The starting design is a nanobody modelled against a formylglycine-generating enzyme family protein from a Dehalococcoidia bacterium, its three binding loops (CDRs) resting on a largely helical surface.

Target: MDALPQPDMVGLEGGVLLMGCERGRPDEQPVHRVEIAPFRVAVAPVINAQFEPFLATGHEAPRFWDDERFNAADQPVVGVSWFDAVAYCEWLAAETGVPYRLPTESEREYASLGGLVDADWPWPGERWQGHPVADRIAAADRPHPPPPECANGYGLRCMAENVHEWCFDWYHPDAYGDPGAGEREPAERARKVSRGGSWRHSVKFTRLTARASLAPERRYNDFGFRLYADA

Starting binder: QVQLVESGGGSVQAGGSLRLSCAASGYDFKYNIMAWFRQAPGKGDERVAVIIIIAGATNYADSVKGRFTISQDNAKNTVYLQMNSLKPEDTALYYCASRSMFNRKLEYKNWGQGTQVTVSS

Predicted complex (target, then binder):
Amino acid sequence: MDALPQPDMVGLEGGVLLMGCERGRPDEQPVHRVEIAPFRVAVAPVINAQFEPFLATGHEAPRFWDDERFNAADQPVVGVSWFDAVAYCEWLAAETGVPYRLPTESEREYASLGGLVDADWPWPGERWQGHPVADRIAAADRPHPPPPECANGYGLRCMAENVHEWCFDWYHPDAYGDPGAGEREPAERARKVSRGGSWRHSVKFTRLTARASLAPERRYNDFGFRLYADA
Amino acid sequence: QVQLVESGGGSVQAGGSLRLSCAASGYDFKYNIMAWFRQAPGKGDERVAVIIIIAGATNYADSVKGRFTISQDNAKNTVYLQMNSLKPEDTALYYCASRSMFNRKLEYKNWGQGTQVTVSS
Repeated sequence: MDALPQPDMVGLEGGVLLMGCERGRPDEQPVHRVEIAPFRVAVAPVINAQFEPFLATGHEAPRFWDDERFNAADQPVVGVSWFDAVAYCEWLAAETGVPYRLPTESEREYASLGGLVDADWPWPGERWQGHPVADRIAAADRPHPPPPECANGYGLRCMAENVHEWCFDWYHPDAYGDPGAGEREPAERARKVSRGGSWRHSVKFTRLTARASLAPERRYNDFGFRLYADA
Repeated sequence: QVQLVESGGGSVQAGGSLRLSCAASGYDFKYNIMAWFRQAPGKGDERVAVIIIIAGATNYADSVKGRFTISQDNAKNTVYLQMNSLKPEDTALYYCASRSMFNRKLEYKNWGQGTQVTVSS
């Protein structure tokens, strides 16, 4: 029997994250301490080749599966809802014994920093102009294969670009002042957190601490996800 | 407060079939992950089949693949386990369980009382 395709994973020790950005938008404030338990994270977003075997279970194909702009084997899967992403994690965990899941928002922010402190982007320094990621996004009309040369200090690719990545948390604009908010469904207009940028957005606007959200049933052409696992 | 009620257990000869039902009551059925577990005498729990209600996605233990089928009837808030080609080693207490897709913890919070399946040679 052929083994299912699985991502390369990095184990992260965790520790204290200073989560948020006082220079950021109001929903990035206040900066607060979060203790992060050890976890594993995939080096790249889930790609179509990794998602494809899941469809043999009878699961509905991603929205853009038949669109050649979005269906190359090495592109990040897009057109997946939050429910599609969770279902994939559950299926793959059952098939492999690895406890795959979506991240908490704080795990995603911790991973994205790559060991940098008070950084806007996953690379060292203060500038995005001239960076290969910025040039790629400026020319992009679709998700791109995750290139190894744009990895952050933890070896994680595409942490501020390519596709938005679903997180497990419910989105609350005031979550940073309200412990446990991400576990509580909002009374109206309920949305799940997403992080990172996408091929549709300049890296100027996709800082590592920037928060985004989308209704969990939506299947956009720039939303994908990345596998995490318990240590 | 999801309540789960199993039915359909009984005795059958090897090679036979049974169909188990798990009727769920309560809110949010569509956002549940539902599973069938079994516990054979002297053995730990084995999760034999899983269905993610909103997605329709299924997964099976290797010991039952090709013989057991989990399915759902959303109008009745019910999941089924069709068990074909039964073997004596399938003898167990079968019970259904559920958890919410919105709960980060992987533990099943809701359990039925179970229904006995006995397969004689």

The binder's Tyr31, Ile54, Met101 and Phe102 gather around target Phe83, while its Ile33, Ile52 and Arg99 meet target Glu90. Numbering is sequential along each chain. All structures and effects here come from computation, not experiment. Each mutant alters the running best binder and is compared with it.

On a budget that covers only improvements, does isoleucine 53 to proline with serine 100 to aspartate qualify? It doesn't; predicted binding is flat. Neither position touches the target steadily, before or after, and nearby CDR2 contacts shift without net benefit.

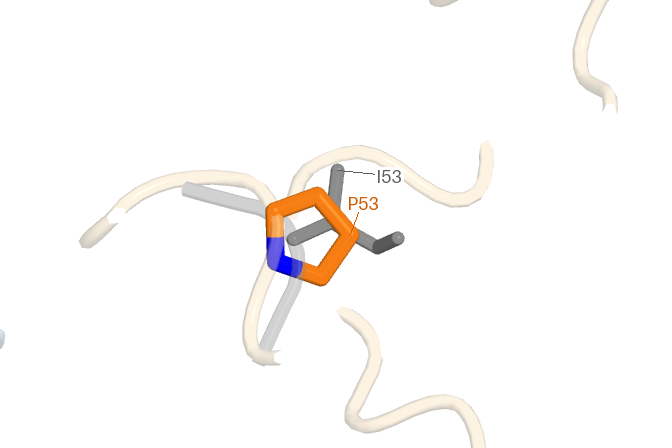
Isoleucine 53 to proline, old side chain gray and new orange, with no target residue (blue elsewhere) close enough to draw. These views use one predicted model apiece and draw its polar contacts as dashes; the text counts only contacts that most of the models share.

Tyrosine 31 to histidine with threonine 58 to aspartate: keep or toss? Either; predicted binding is unaffected, so the starting design stays. In CDR1, histidine's ring lies against target Phe83 as tyrosine's does. In CDR2, aspartate gives up only glancing contact with target Thr57 and Trp91.

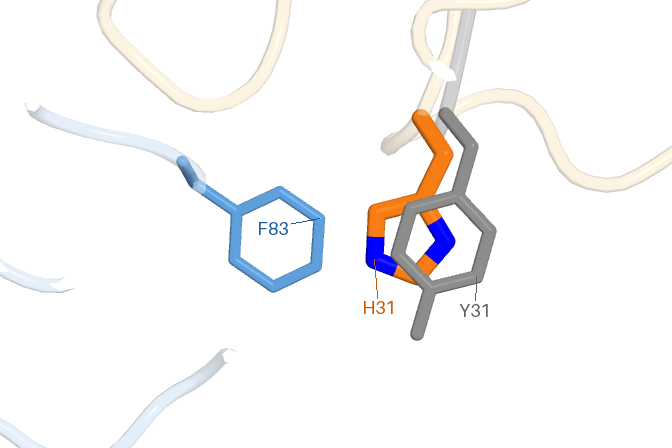
Tyrosine 31 to histidine, beside target Phe83.

Is isoleucine 52 to tyrosine likely to gain or lose affinity? It is predicted to lose a great deal. This CDR2 position still meets target Ala87 and Glu90, even adding a hydrogen bond to Glu90, but binder Ile33, Asn59 and Arg104 lose packing. The large ring may wedge the surfaces apart.

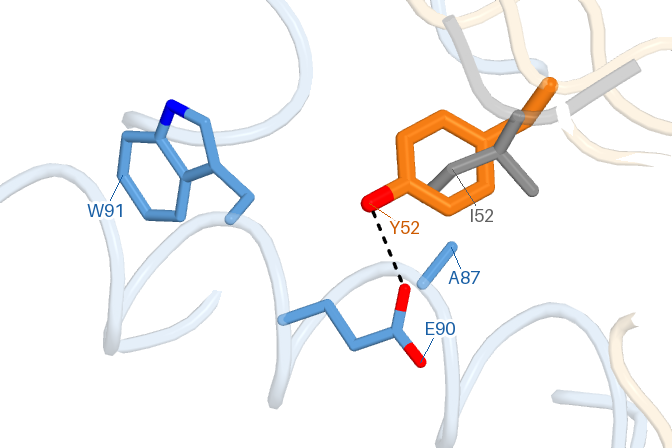
Isoleucine 52 to tyrosine, with target Ala87, Glu90 and Trp91.

Does binding rise after leucine 106 to arginine? Yes, predicted binding rises, making this the running best. Leucine, in CDR3, only grazes target Glu90. The longer, positive arginine forms a salt bridge with it and a hydrogen bond to target Tyr100's backbone, apparently outweighing the lost bridge from binder Arg104 to target Glu183.

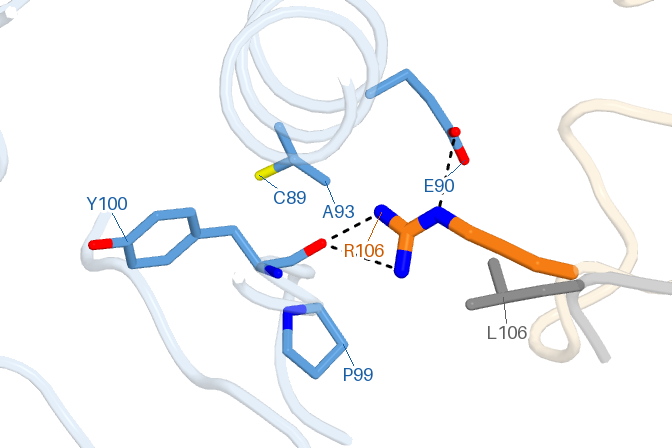
Leucine 106 to arginine, with target Glu90, Tyr100 and neighbours.

Would you expect alanine 55 to serine with methionine 101 to isoleucine to help engagement? Yes, the pair is predicted to help, and both carry forward. In CDR2, serine turns a faint touch on target His59 into packing and a hydrogen bond. In CDR3, isoleucine preserves methionine's hydrophobic contact with target Phe83 and Val86. Neither substitution can be credited alone.

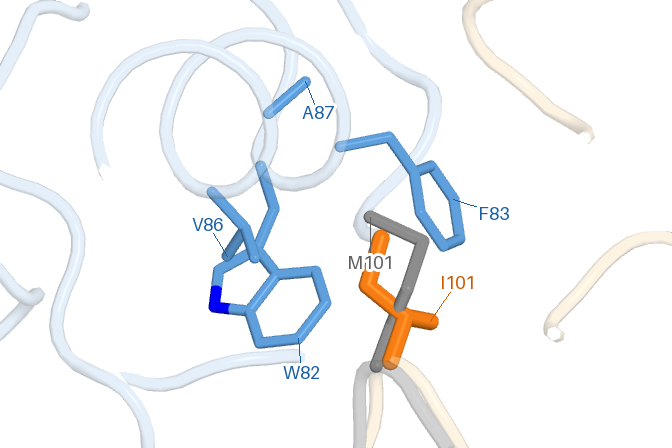
Methionine 101 to isoleucine, with target Trp82, Phe83, Val86 and Ala87.

Is the interaction likely to be reinforced by arginine 104 to tyrosine? No, it is predicted to stay as is, and arginine remains. Tyrosine keeps this CDR3 position against target Thr104 and Phe168 and adds Glu183. Elsewhere, binder Lys65 gains a salt bridge while Ser55 and Asn59 lose hydrogen bonds, perhaps an even trade.

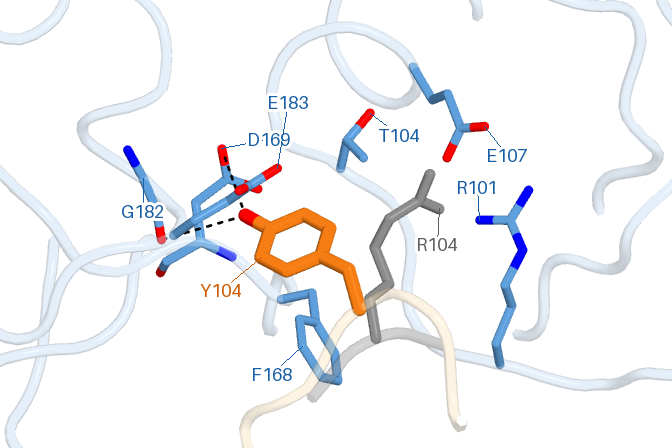
Arginine 104 to tyrosine, with target Thr104, Phe168, Glu183 and neighbours.

If only gains earn a place, does asparagine 103 to serine qualify? It doesn't; computed binding is level. Both polar side chains merely brush target Phe168 from CDR3, so little seems at stake.

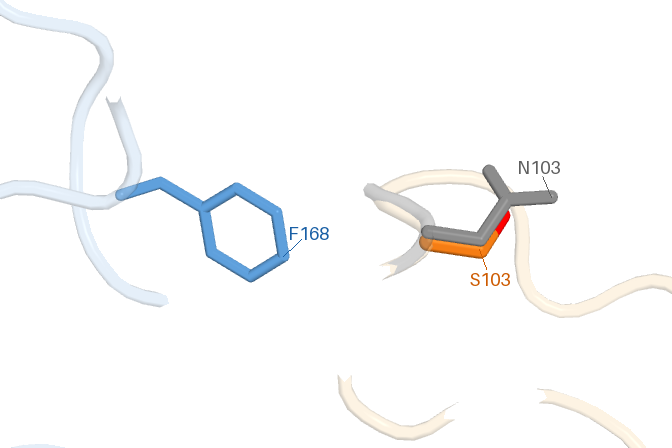
Asparagine 103 to serine, near target Phe168.

Isoleucine 101 to valine: keep or toss? Either, as modelled binding holds; isoleucine stays. Valine is shorter but also branched and hydrophobic, and still reaches target Phe83 and Val86.

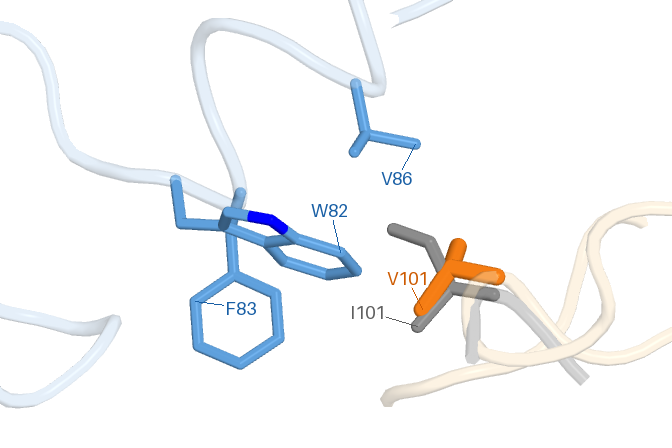
Isoleucine 101 to valine, with target Trp82, Phe83 and Val86.

Should serine 55 to tyrosine with glycine 56 to glutamine gain or lose affinity? A large loss is predicted. Tyrosine trades the hydrogen bond to target His59 for one to Ser81 and spreads onto target Phe83 and Asp84. Glutamine lacks glycine's light touch on target Thr57, and binder Ala57 leaves target Phe54. Added bulk or lost glycine flexibility could be distorting CDR2.

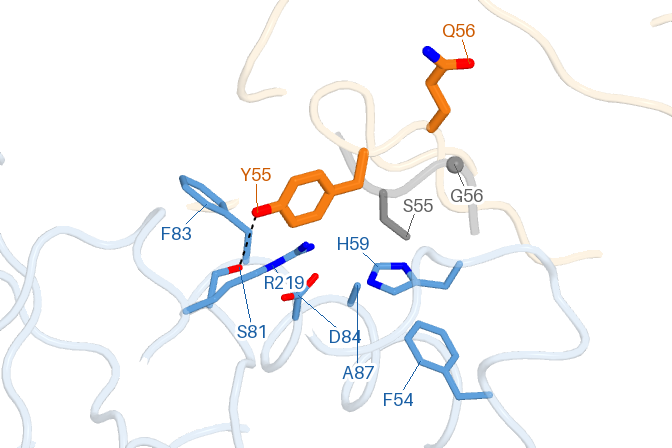
Serine 55 to tyrosine and glycine 56 to glutamine, with target Phe54, His59, Ser81, Phe83, Asp84 and neighbours.

Does binding go up after asparagine 59 to phenylalanine? Yes, computed binding rises, giving a new running best. This CDR2 position surrenders a hydrogen bond to target Glu95 but extends its packing from target Ala94 to Glu90 and Trp91, a surface that seems to suit an aromatic ring. Binder Thr58 also gains a backbone hydrogen bond with target Thr57, and framework Lys65 regains its salt bridge to target Glu95.

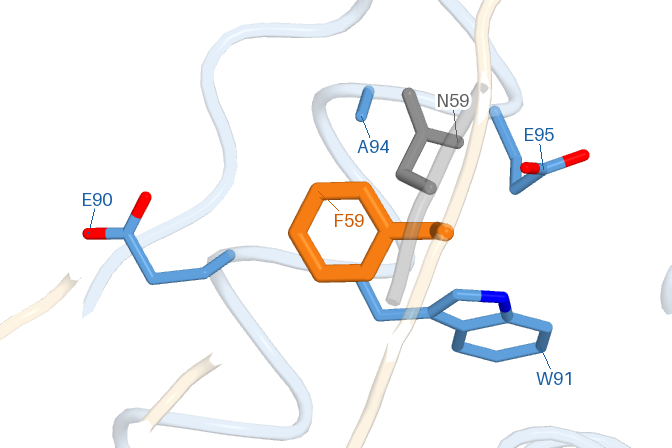
Asparagine 59 to phenylalanine, with target Glu90, Trp91, Ala94 and Glu95.

Would isoleucine 54 to methionine with arginine 104 to tyrosine help the binder engage? No, they are expected to hinder it. Methionine keeps CDR2 against target Phe83, and tyrosine broadens packing around target Phe168 while removing a positive charge near target Arg101. However, binder Arg106 abandons target Glu90 and Tyr100 for a salt bridge with Asp230, itself approaching Arg101. That shift may be the cost, though neither substitution is isolated in this background.

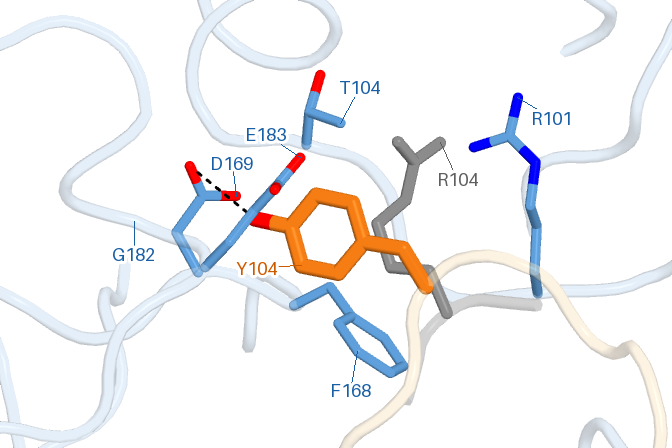
Arginine 104 to tyrosine, with target Arg101, Thr104, Phe168, Glu183 and neighbours.

Is isoleucine 101 to histidine likely to reinforce the interaction? No, it is predicted to undermine it. Histidine retains target Phe83 and Val86 but misses Trp82, which isoleucine now reaches, and binder Ile52 and Arg106 lose packing against target Glu90. A polar ring probably suits this patch less than methionine, isoleucine or valine.

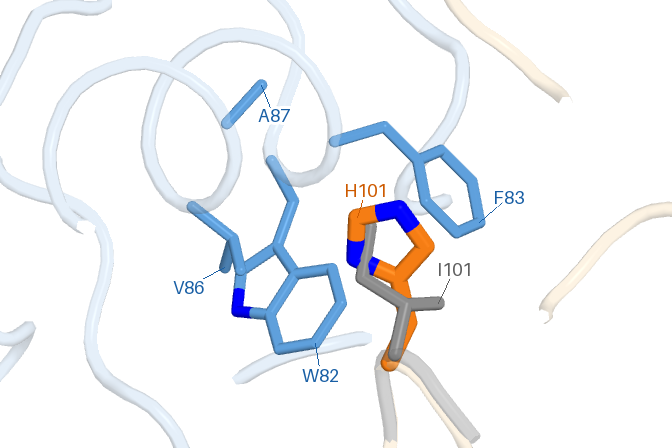
Isoleucine 101 to histidine, with target Trp82, Phe83, Val86 and Ala87.

With funds only for tighter binders, does tyrosine 31 to arginine qualify? It doesn't; predicted binding goes down. Arginine leaves target Phe83 for a salt bridge with Glu185, while binder Ser55 and Thr58 lose hydrogen bonds. Given the earlier tolerance of histidine, a ring against Phe83 seems more useful than this charge pair.

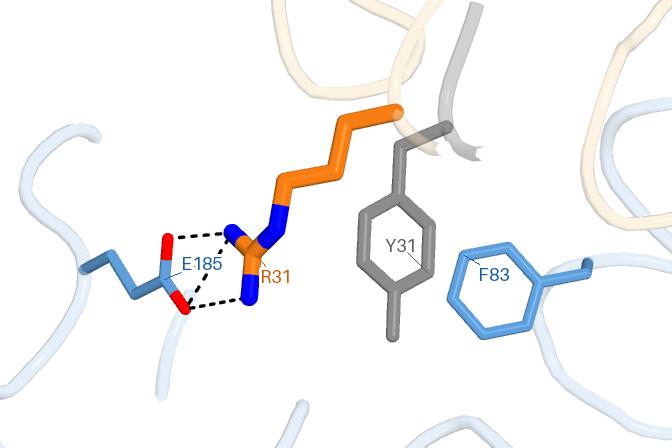
Tyrosine 31 to arginine, with target Phe83 and Glu185.

Serine 100 to aspartate on its own: keep or toss? Either; expected binding is unchanged, and serine stays. Neither side chain has lasting contact with the target, and binder Ile101 slips off target Trp82 at no evident cost.

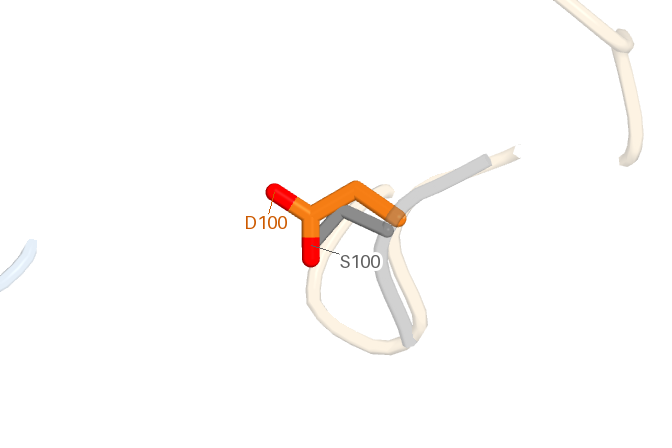
Serine 100 to aspartate, with no target residue close enough to draw.

Is threonine 58 to serine likely to gain or lose affinity? Likely neither; predicted affinity holds, and threonine remains. The backbone-to-backbone hydrogen bond with target Thr57 survives, while the additional bond that threonine makes there appears dispensable.

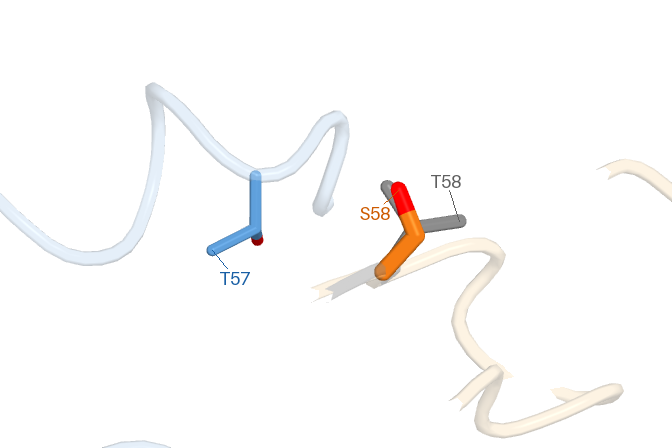
Threonine 58 to serine, beside target Thr57.

Will isoleucine 54 to tryptophan reinforce the interaction? No, the modelled interaction weakens. Tryptophan keeps target Phe83 and adds Ala87, but binder Ile52 comes away from target Glu90, suggesting that the bulky ring displaces its neighbour.

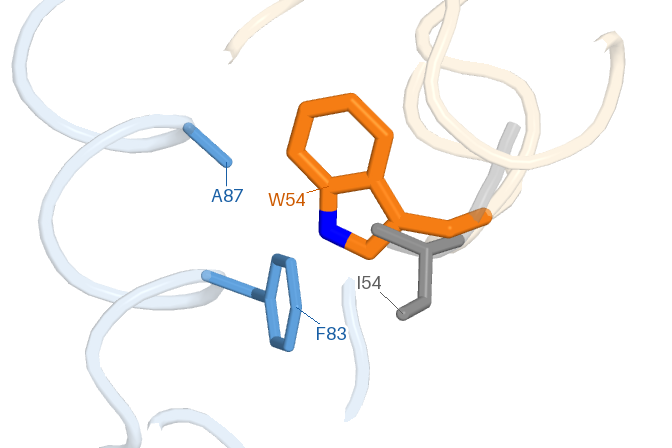
Isoleucine 54 to tryptophan, with target Phe83 and Ala87.

The overall best design combines alanine 55 to serine, asparagine 59 to phenylalanine, methionine 101 to isoleucine and leucine 106 to arginine. It is predicted to bind far better than the start, with a confidently modelled interface.

Final binder: QVQLVESGGGSVQAGGSLRLSCAASGYDFKYNIMAWFRQAPGKGDERVAVIIIISGATFYADSVKGRFTISQDNAKNTVYLQMNSLKPEDTALYYCASRSIFNRKREYKNWGQGTQVTVSS

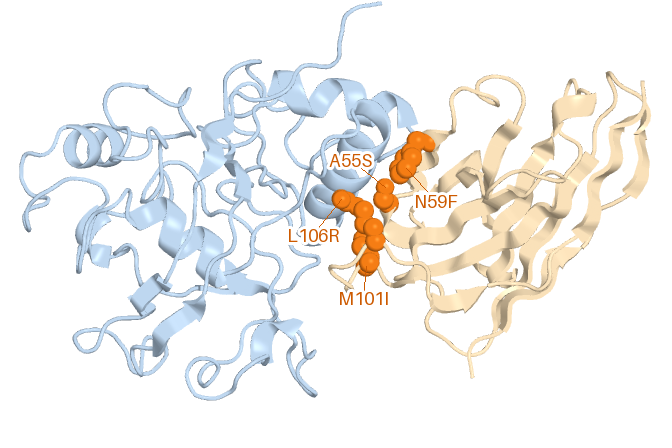
The final complex, target pale blue and binder pale orange, with side chains that differ from the start as orange spheres.

Against this target, the predictions favor hydrophobic cover for its Trp82, Phe83 and Val86. The binder supplies a ring at 31, isoleucine at 54, a branched nonpolar residue at 101, and Phe102, which is never varied. Around target Glu90, they favor a compact binder Ile52, positive charge from Arg106 alongside the existing Arg99, and an aromatic ring at 59 reaching target Trp91. A small polar residue at binder 55 appears to suit target His59, though the evidence comes from paired substitutions.

Binder positions 53, 58, 100 and 103 tolerate the substitutions tried without predicted gain, as does 104 when changed alone. The predictions disfavor bulky rings at 52 and 54, enlarging 55 and 56 together, histidine at 101 and arginine at 31. Here, a new contact seems a poor bargain when it dislodges those already made with target Phe83 and Glu90.